The site on this target, a cytosolic protein from Borreliaceae, posed a problem of mixed chemistry. Its largely helical surface set leucine, isoleucine and phenylalanine side chains beside charged and polar ones, so a binder had to cover an oily patch without leaving the neighbouring polar groups buried and unpaired. The binder was a 116-residue nanobody, numbered here sequentially along its chain. All structures and binding effects described below were computed, and none was measured.

Target sequence: MRQEKTSKMPFNKVVDRRLKVFWVIQKLQHNYFKNKKKYSLKNVVMMVNSILEKKGFKTVTKRTIQSDIKNFEEIGLLKTNFNPLGKNNGSFTYYIINKTLEKIANKAISKTYFIQKKKT

Starting nanobody: EVQLVESGGGLVQAGGSLGLSCSASGLTDSPPAEGWYRQAPGKQREFVARIYLVGDERYADTVKGRFTISRDNAKNTVYLQMNSLKPEDTAVYYCSSEQFLLNRYWGQGTLVTVSS

Predicted structure:
């Protein structure tokens, strides 16, 4: 049996969900900046819940996803930007991921999660 | 296993200064943020200061200008320098290590008492 000293995290439902939230936001942010495709918190919630359902998990509430996003804001990984295009046209919300932290986060997650997947 | 150990708490007179340390062990990745929180008797734990991996510090309004958070990367240690202490700063101070996908790790706390 191979020794995997770097794998110290058993499967954790919150970690798994937050990875999906982060991935969905990365995709939506990319599409917004590249293709000008606007999105909302509703889209994030729908996409995450779609992934959860396909994997056989129960869906989660909008509040749960908002809590995940709040945790990302608290650690500086992303910011919520409100009404970025102007006044009198309603509201528009999107997320700006810190590019330096994104690279560090992707590397850390890949290292930890990749090793865990190989063992399970 | 991740362990955070605070030190430097004690009794100090109002107007005085005290430095706290938080030594971390068992971390396998650099955390995006590290910080200090405090809890006074009968109150909820409250944010004091945070230092981010990419450089910016953040402080609670009640401590701005008096407290300074810093980090020694070689020692894996976070510090909180507390100046111009007031009796209302009396609390158990906890350090934290913020993770990318998990909730934070906490230390056991160190008591700071500021007397009149």
């Amino acid at each position: 049996m191979r020794q995997e000293k770097t794998s110290k995290m058993p499967f954790n439902k919150v970690v798994d969900r937050r990875l999906k939230v982060f991935w969905v936001i990365q995709k939506l942010q990319h599409n917004y900046f590249k293709n000008k495709k606007k999105y909302s918190l509703k889209n994030v919630v729908m996409m995450v819940n779609s992934i959860l359902e396909k994997k056989g998990f129960k869906t989660v509430t909008k509040r749960t996803i908002q809590s995940d996003i709040k945790n990302f804001e608290e650690i500086g990984l992303l910011k919520t930007n409100f009404n970025p295009l102007g006044k009198n046209n309603g509201s528009f919300t999107y997320y700006i991921i810190n590019k330096t932290l994104e690279k560090i986060a992707n590397k850390a997650i890949s290292k930890t999660y990749f090793i865990q997947k190989k063992k399970t | 296993e991740v362990q955070l150990v605070e030190s430097g708490g004690g009794l100090v007179q109002a107007g005085g200064s005290l430095g706290l340390s938080c030594s971390a062990s068992g971390l396998t990745d650099s955390p995006p943020a590290e910080g200090w929180y405090r809890q006074a008797p009968g109150k909820q734990r409250e944010f004091v200061a945070r230092i981010y991996l990419v450089g910016d510090e953040r402080y609670a309004d009640t401590v701005k200008g008096r407290f300074t958070i810093s980090r020694d990367n070689a020692k894996n240690t976070v510090y909180l320098q507390m100046n111009s202490l007031k009796p209302e700063d009396t609390a158990v101070y906890y350090c934290s290590s913020e993770q990318f996908l998990l909730n934070r790790y906490w230390g056991q706390g160190t008591l700071v008492t500021v007397s009149s």

In the starting model, the binder's CDR3 laid F100 against target L77, I104 and A105, and its L101 against target V15, R18, L19, F72 and I109. Binder P32, Y52 and E98 surrounded target I75. Salt bridges joined binder D29 to target K111 and binder R104 to target E74. A script chose the substitutions, applying each round's set to the baseline, the best design up to that point.

## Round 1: P31L+L102T

The interaction made by the P31L+L102T variant was predicted to keep about the strength of the baseline. Position 31 in CDR1 had no consistent contact as either proline or leucine. In CDR3, L102 had rested on target V15, whereas the smaller, more polar threonine only grazed V15 and R18. Binder D29 also left target A108. These contacts were apparently dispensable, but the pair was not kept.

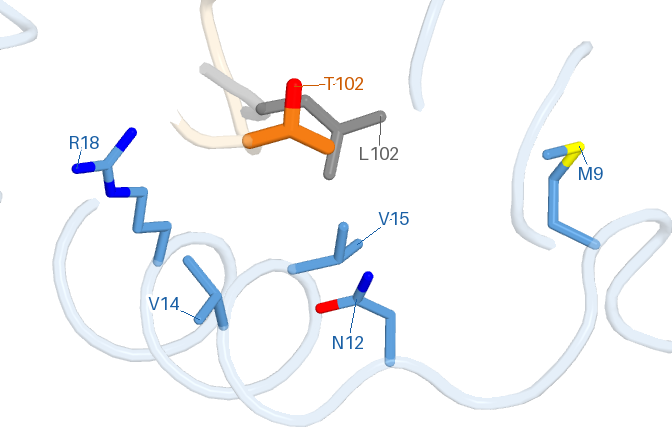
L102T near target V15 and R18, with the old side chain gray, the new one orange and target residues blue. In every panel, a dashed line is a polar contact in that particular model; some don't hold up in repeat predictions, and the text doesn't count them.

## Round 2: D29S+R50N+L102V

D29S+R50N+L102V was probably a worse binder, by prediction, and was dropped. It could not be docked reliably, so its new contacts were unknown. The substitutions removed the CDR1 charge that paired with target K111, a CDR2 arginine near target E74, and some of the bulk against target V15. Any of these could have mattered.

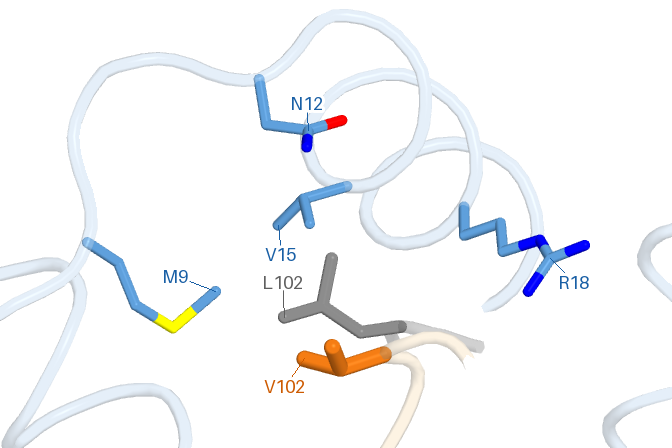
L102V overlaid on the earlier design's pose, near target V15 and R18.

## Round 3: R104D

Given R104D, predicted binding dropped, and the starting design remained the baseline. The CDR3 arginine had formed a salt bridge with target E74. No dependable pose emerged for the variant, but aspartate would have put one negative charge near another, plausibly turning attraction into repulsion.

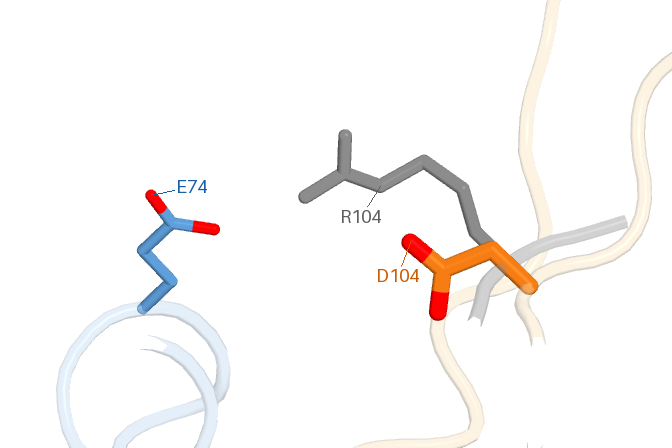
R104D overlaid on the earlier design's pose, with target E74.

## Round 4: N103W

With N103W, computed affinity was diminished versus the baseline, and the substitution was discarded. N103 in CDR3 had only brushed target R18, and the variant's placement was uncertain. So small a lost contact explained little, though the large indole may have crowded the loop or the target.

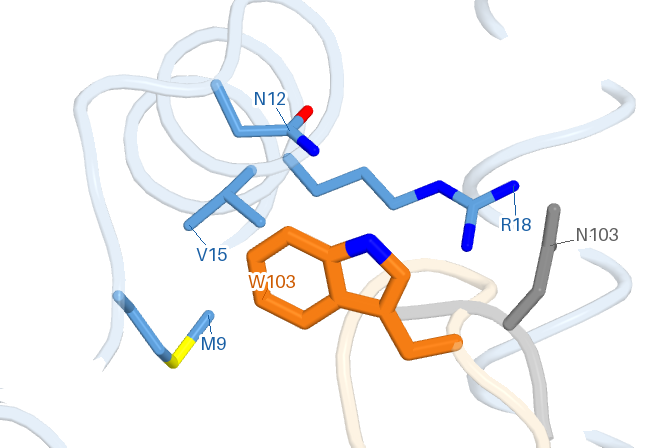
N103W overlaid on the earlier design's pose, near target N12, V15 and R18.

## Round 5: R50Y+F100L

The R50Y+F100L variant was expected to bind less avidly than the baseline and was set aside. Binder F100 had covered target L77, I104 and A105, and leucine offered less surface for that task. Tyrosine also removed the positive charge near target E74. With no trustworthy pose, the two effects could not be separated.

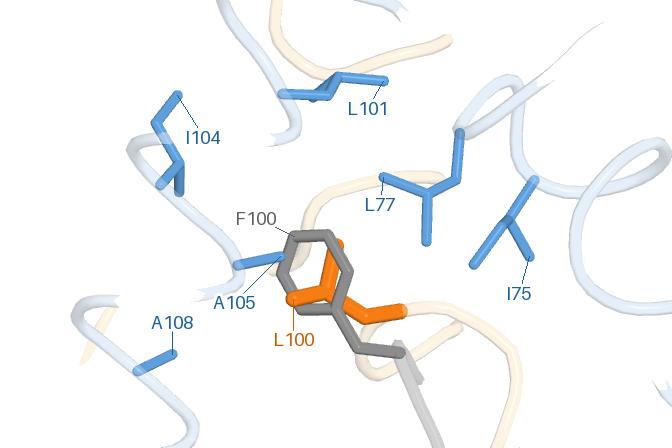
F100L overlaid on the earlier design's pose, among target L77, I104 and A105.

## Round 6: P31I+Y52N+Q99H

P31I+Y52N+Q99H seemed to enhance modelled affinity and became the baseline. The pose shifted. Where P31 had made no lasting contact, I31 nestled among target I75, L77, L101, I104 and A105, a hydrophobic group well suited to its branched side chain. In CDR2, N52 preserved the tyrosine's hydrogen bond to the target E74 backbone and its contact with I75, but gave up packing against G76. In CDR3, the light touch of Q99 on target I75 became a light touch of H99 on R18 and N71.

Elsewhere, binder A33 replaced P32 against target I75, E98 gained a hydrogen bond to target N71, D29 moved from target A108 to K107, and L53 loosened from target L101. Burial of I31 was an attractive explanation, but no substitution was tested alone. Leucine had not reached this patch in round 1, so the other substitutions may have helped bring position 31 there.

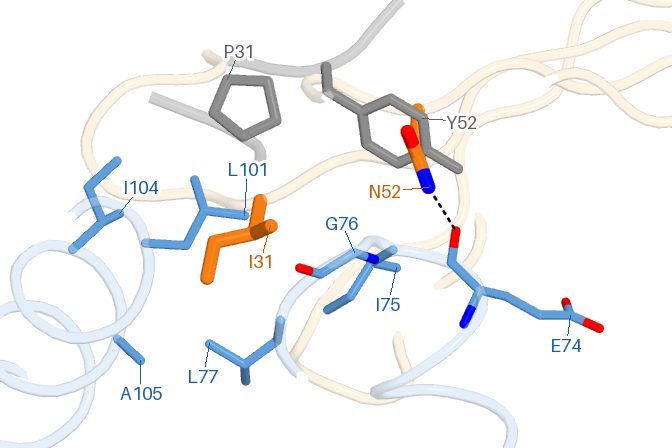
Y52N and P31I with target E74, I75, L77, L101, I104 and A105.

## Round 7: H99L

The interaction made by the H99L variant lost predicted strength against the new baseline, so histidine stayed. H99 had sat at the fringe of target R18 and N71, and the variant gave no credible pose. A polar side chain may have suited those neighbours better than leucine, although such faint contacts did not establish a cause.

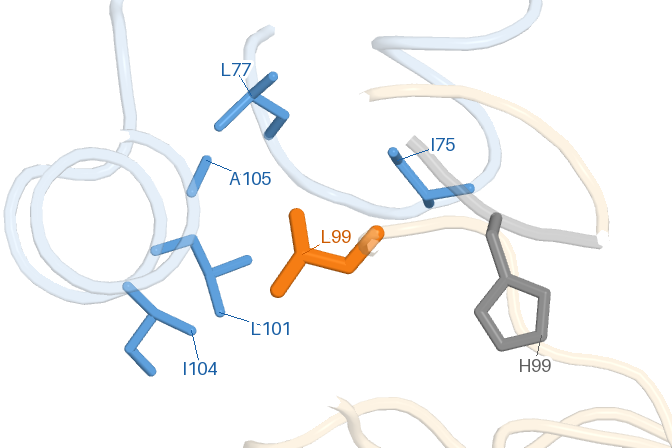
H99L with target I75, L77, L101, I104 and A105.

## Round 8: D29N+R50H+V54P

D29N+R50H+V54P was computed to be a far worse binder and was rejected. In the baseline, binder D29 formed salt bridges with target K107 and K111, and R50 with target E74. Asparagine and a mostly neutral histidine could not be expected to replace them. Proline also constrained CDR2 where V54 had skimmed target G76, N98 and L101. The pose was unresolved, leaving both lost charge and altered loop shape as possible causes.

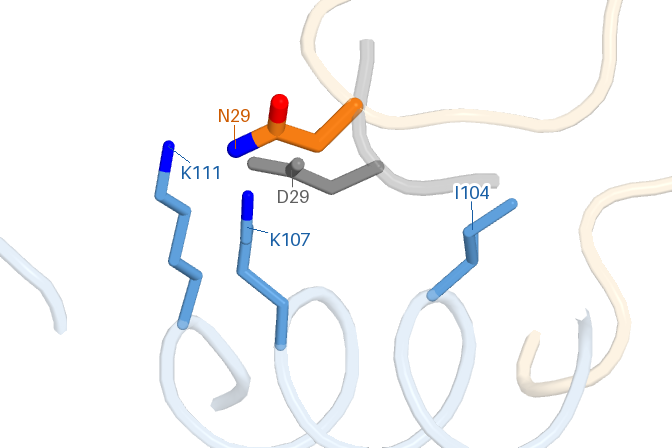
D29N with target I104, K107 and K111.

## Round 9: A33G

Given A33G alone, modelled binding dropped sharply, and alanine was retained. Its methyl group in CDR1 had pressed against target I75. Glycine removed that group and freed the backbone, and the complex could no longer be placed with confidence. Lost packing, a looser loop or both probably accounted for the large effect.

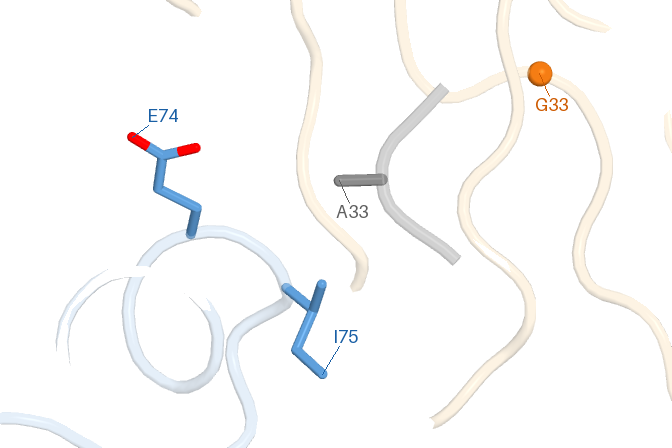
A33G overlaid on the earlier design's pose, beside target E74 and I75.

## Round 10: T28L+L101A

With T28L+L101A, predicted affinity was greatly diminished, and the baseline stood. T28 in CDR1 had no stable contact, whereas binder L101 in CDR3 lay against target V15 and L19. Alanine would have left much of that nonpolar surface uncovered. This made it the likelier cause, though it was not isolated and no reliable pose was obtained.

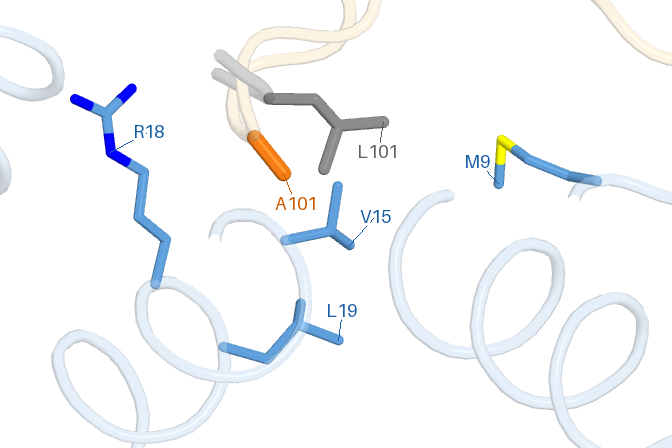
Binder L101A near target V15, R18 and L19.

## Round 11: P32Y+E98V

The P32Y+E98V variant was predicted to bind more avidly than the baseline and replaced it. Position 32 only grazed target I75, before and after. In CDR3, E98 had hydrogen-bonded to target N71 but held its negative charge close to target E74. Valine gave up that bond, removed the repulsion and fitted against E74 and I75. This probably helped, though the tyrosine's share was unknown.

Binder R50 gained a hydrogen bond to the target E74 backbone as N52 lost its own. V54 settled against target L101, and the L102 backbone bonded to target R18, while D29 stopped packing against target K107.

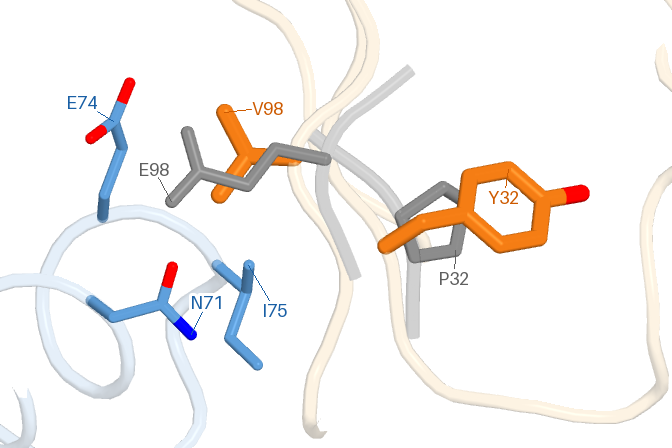
E98V and P32Y with target N71, E74 and I75.

## Round 12: L102W

L102W seemed to diminish computed affinity and was not adopted. Tryptophan leaned on target R18, but the backbone hydrogen bond that L102 had made to that arginine was gone. Contact with the ring was apparently poor compensation for the bond.

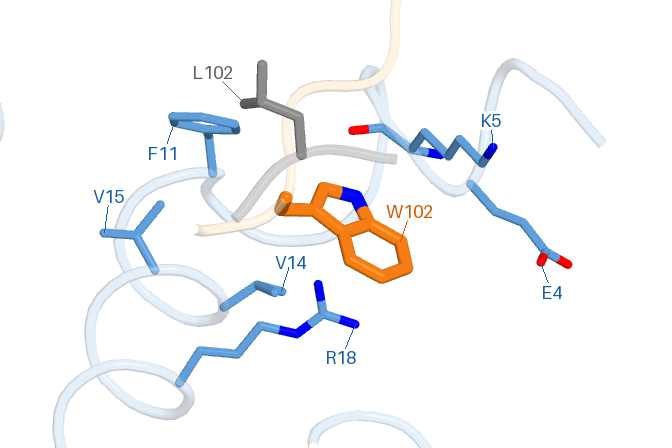
L102W near target F11, V14, V15 and R18.

## Round 13: Y32N+L53M+R104M

The Y32N+L53M+R104M interaction was predicted to lose strength, leaving the baseline unchanged. N32 remained marginal to target I75, and M53 in CDR2 added only a glancing contact with target I104 to the one with target L101. M104 lost the salt bridge to target E74, and binder R50 lost its bond to the E74 backbone. Weaker pairing with E74 was the most plausible cause, consistent with round 3.

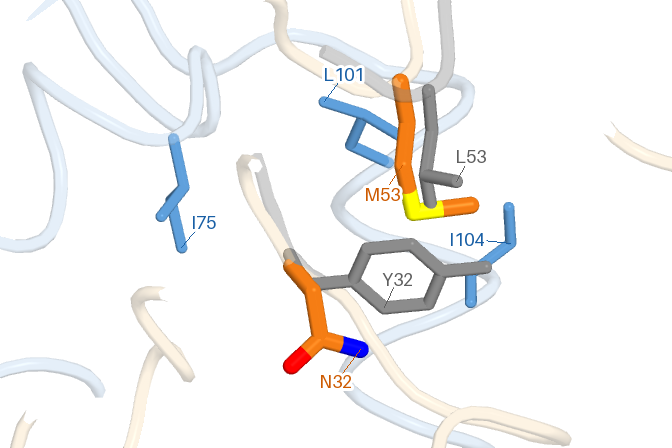
L53M and Y32N with target I75, L101 and I104.

## Round 14: S30G+H99F+F100P

S30G+H99F+F100P was, by prediction, a much worse binder and went no further. In the baseline, binder F100 sat among target F22, F72, I75, L77, A105 and I109, and the backbones of both H99 and F100 bonded to target N71. Proline had neither the aromatic ring nor a backbone NH. S30 in CDR1 had merely brushed target I104 and A108. The CDR3 changes therefore looked more damaging, but no convincing pose was available to check this.

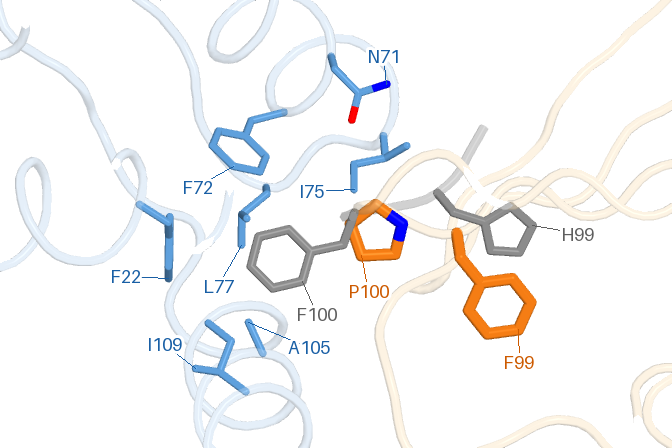
F100P and H99F with target F22, N71, F72, I75, L77, A105 and I109.

## Round 15: F100I

Given F100I, expected binding dropped, so phenylalanine stayed. The pose shifted, and isoleucine lay against target I104 and A108, losing the former pocket and the backbone bond to N71. Binder I31 lost target I75, L101 and I104. Binder Y32 gained contact with target I75 and L77 and a bond to the target L101 backbone, which was evidently not enough. Hydrophobicity alone did not seem to replace the ring's size and flat shape.

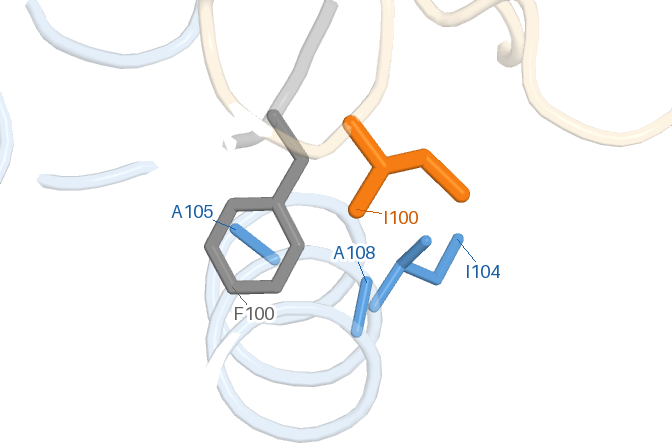
F100I near target I104, A105 and A108, with the old binder laid onto the new pose.

## Round 16: I31L+F100Y

With I31L+F100Y, modelled affinity fell far below the baseline, and the pair was discarded. Leucine moved the branch point of a side chain fitted against target I75, L101, I104 and A105. Tyrosine added a hydroxyl to a ring held in a nonpolar pocket. Either could have disturbed a close fit, and the uncertain pose did not distinguish them.

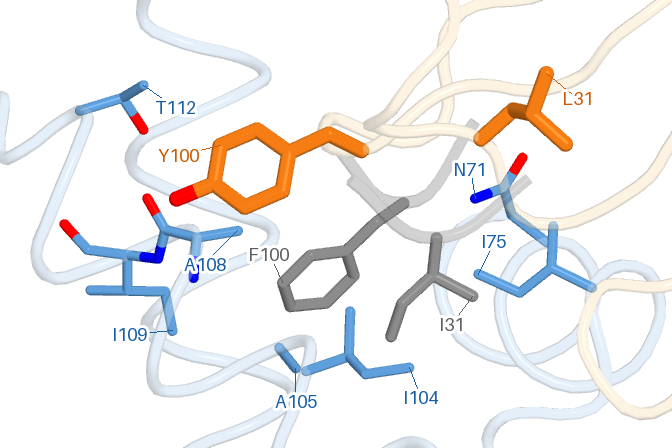
F100Y and I31L overlaid on the earlier design's pose, near target N71, I75, I104, A105 and I109.

## Round 17: L53V

The L53V variant was expected to bind about as well as the baseline, which stayed in place. Leucine and valine both made only slight contact with target L101, suggesting that this CDR2 position had room for a smaller hydrophobic residue.

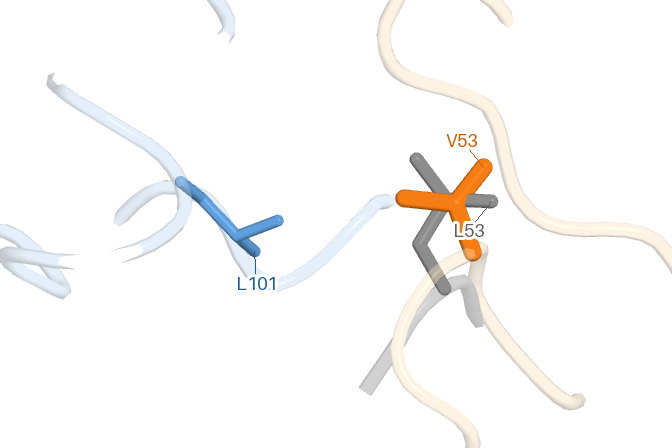
L53V beside target L101.

## Round 18: N103P

N103P seemed to enhance predicted affinity greatly and became the baseline. Neither asparagine nor proline made a persistent contact with the target. However, nearby binder F100 gained a backbone hydrogen bond to target R18 and reached target L19. Because proline restricts backbone rotation, it may have held CDR3 in a shape suited to binding, something tryptophan could not have offered in round 4.

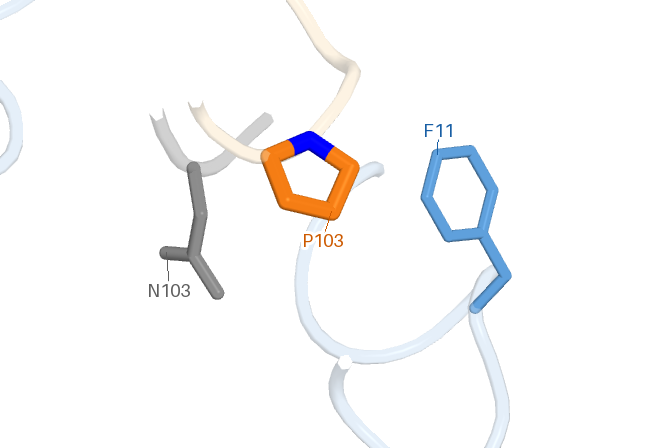
N103P with target F11.

## Round 19: N52G+P103I

The N52G+P103I interaction was predicted to lose much of the baseline's strength and was not carried forward. N52 had lightly touched target I75 and G76, and P103 had no regular contact, so direct contacts explained little. The variant had no well-defined pose. Both substitutions would have allowed more backbone freedom, in CDR2 and CDR3 respectively, which may have been costly.

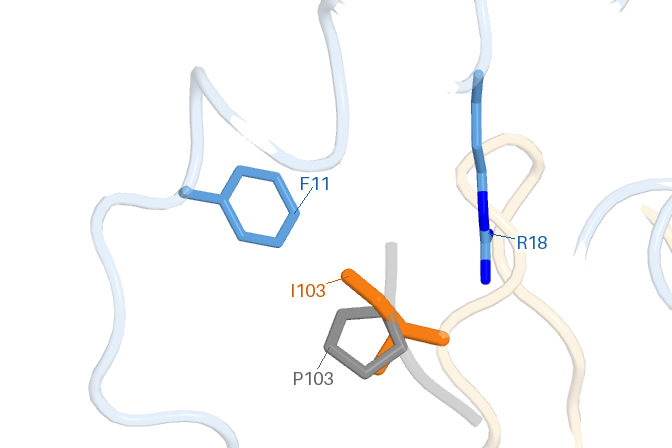
P103I overlaid on the earlier design's pose, near target F11 and R18.

## The resulting design

The best design came from round 18 and carried P31I+P32Y+Y52N+E98V+Q99H+N103P. It was predicted to bind far better than the starting nanobody, with a confidently modelled interface.

Final nanobody: EVQLVESGGGLVQAGGSLGLSCSASGLTDSIYAEGWYRQAPGKQREFVARINLVGDERYADTVKGRFTISRDNAKNTVYLQMNSLKPEDTAVYYCSSVHFLLPRYWGQGTLVTVSS

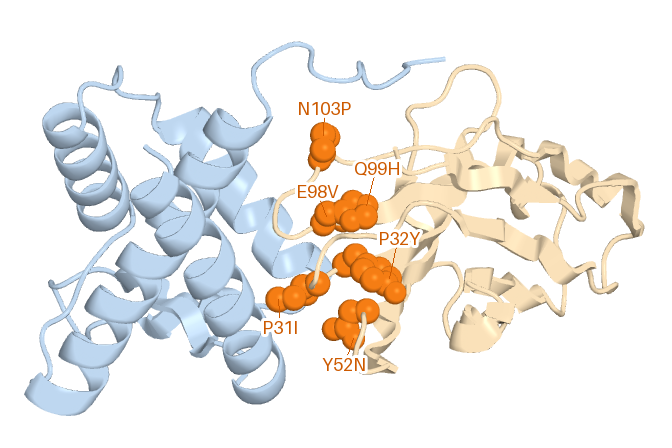
The final complex, with the target pale blue, the binder pale orange and side chains that differ from the start shown as orange spheres.

## What the predictions favored

The predictions favored a closely fitted hydrophobic centre. Binder F100 supplied an aromatic ring against target L19, F22, F72, I75, L77 and A105. Binder I31 covered target I75, L101, I104 and A105, while the methyl of A33 met target I75. Binder L101 covered target V15 and L19, and L53 and V54 lay against target L101, with valine also tolerated at 53.

Around that centre, the models favored arginines at binder positions 50 and 104 to pair with target E74, and a neutral residue such as valine at 98. Target R18 and N71 were served by hydrogen bonds to the CDR3 backbone, with histidine preferred to leucine at 99. Proline at 103 gave the clearest gain from a single substitution, probably by shaping that loop.

The changes to avoid, on these predictions, were negative charge near target E74, glycine at binder position 33, tryptophan at 102 or 103, and replacement of F100. Shortening binder L101 and removing the charges of D29 or R50 also looked unfavorable, although those changes were tested only in combinations.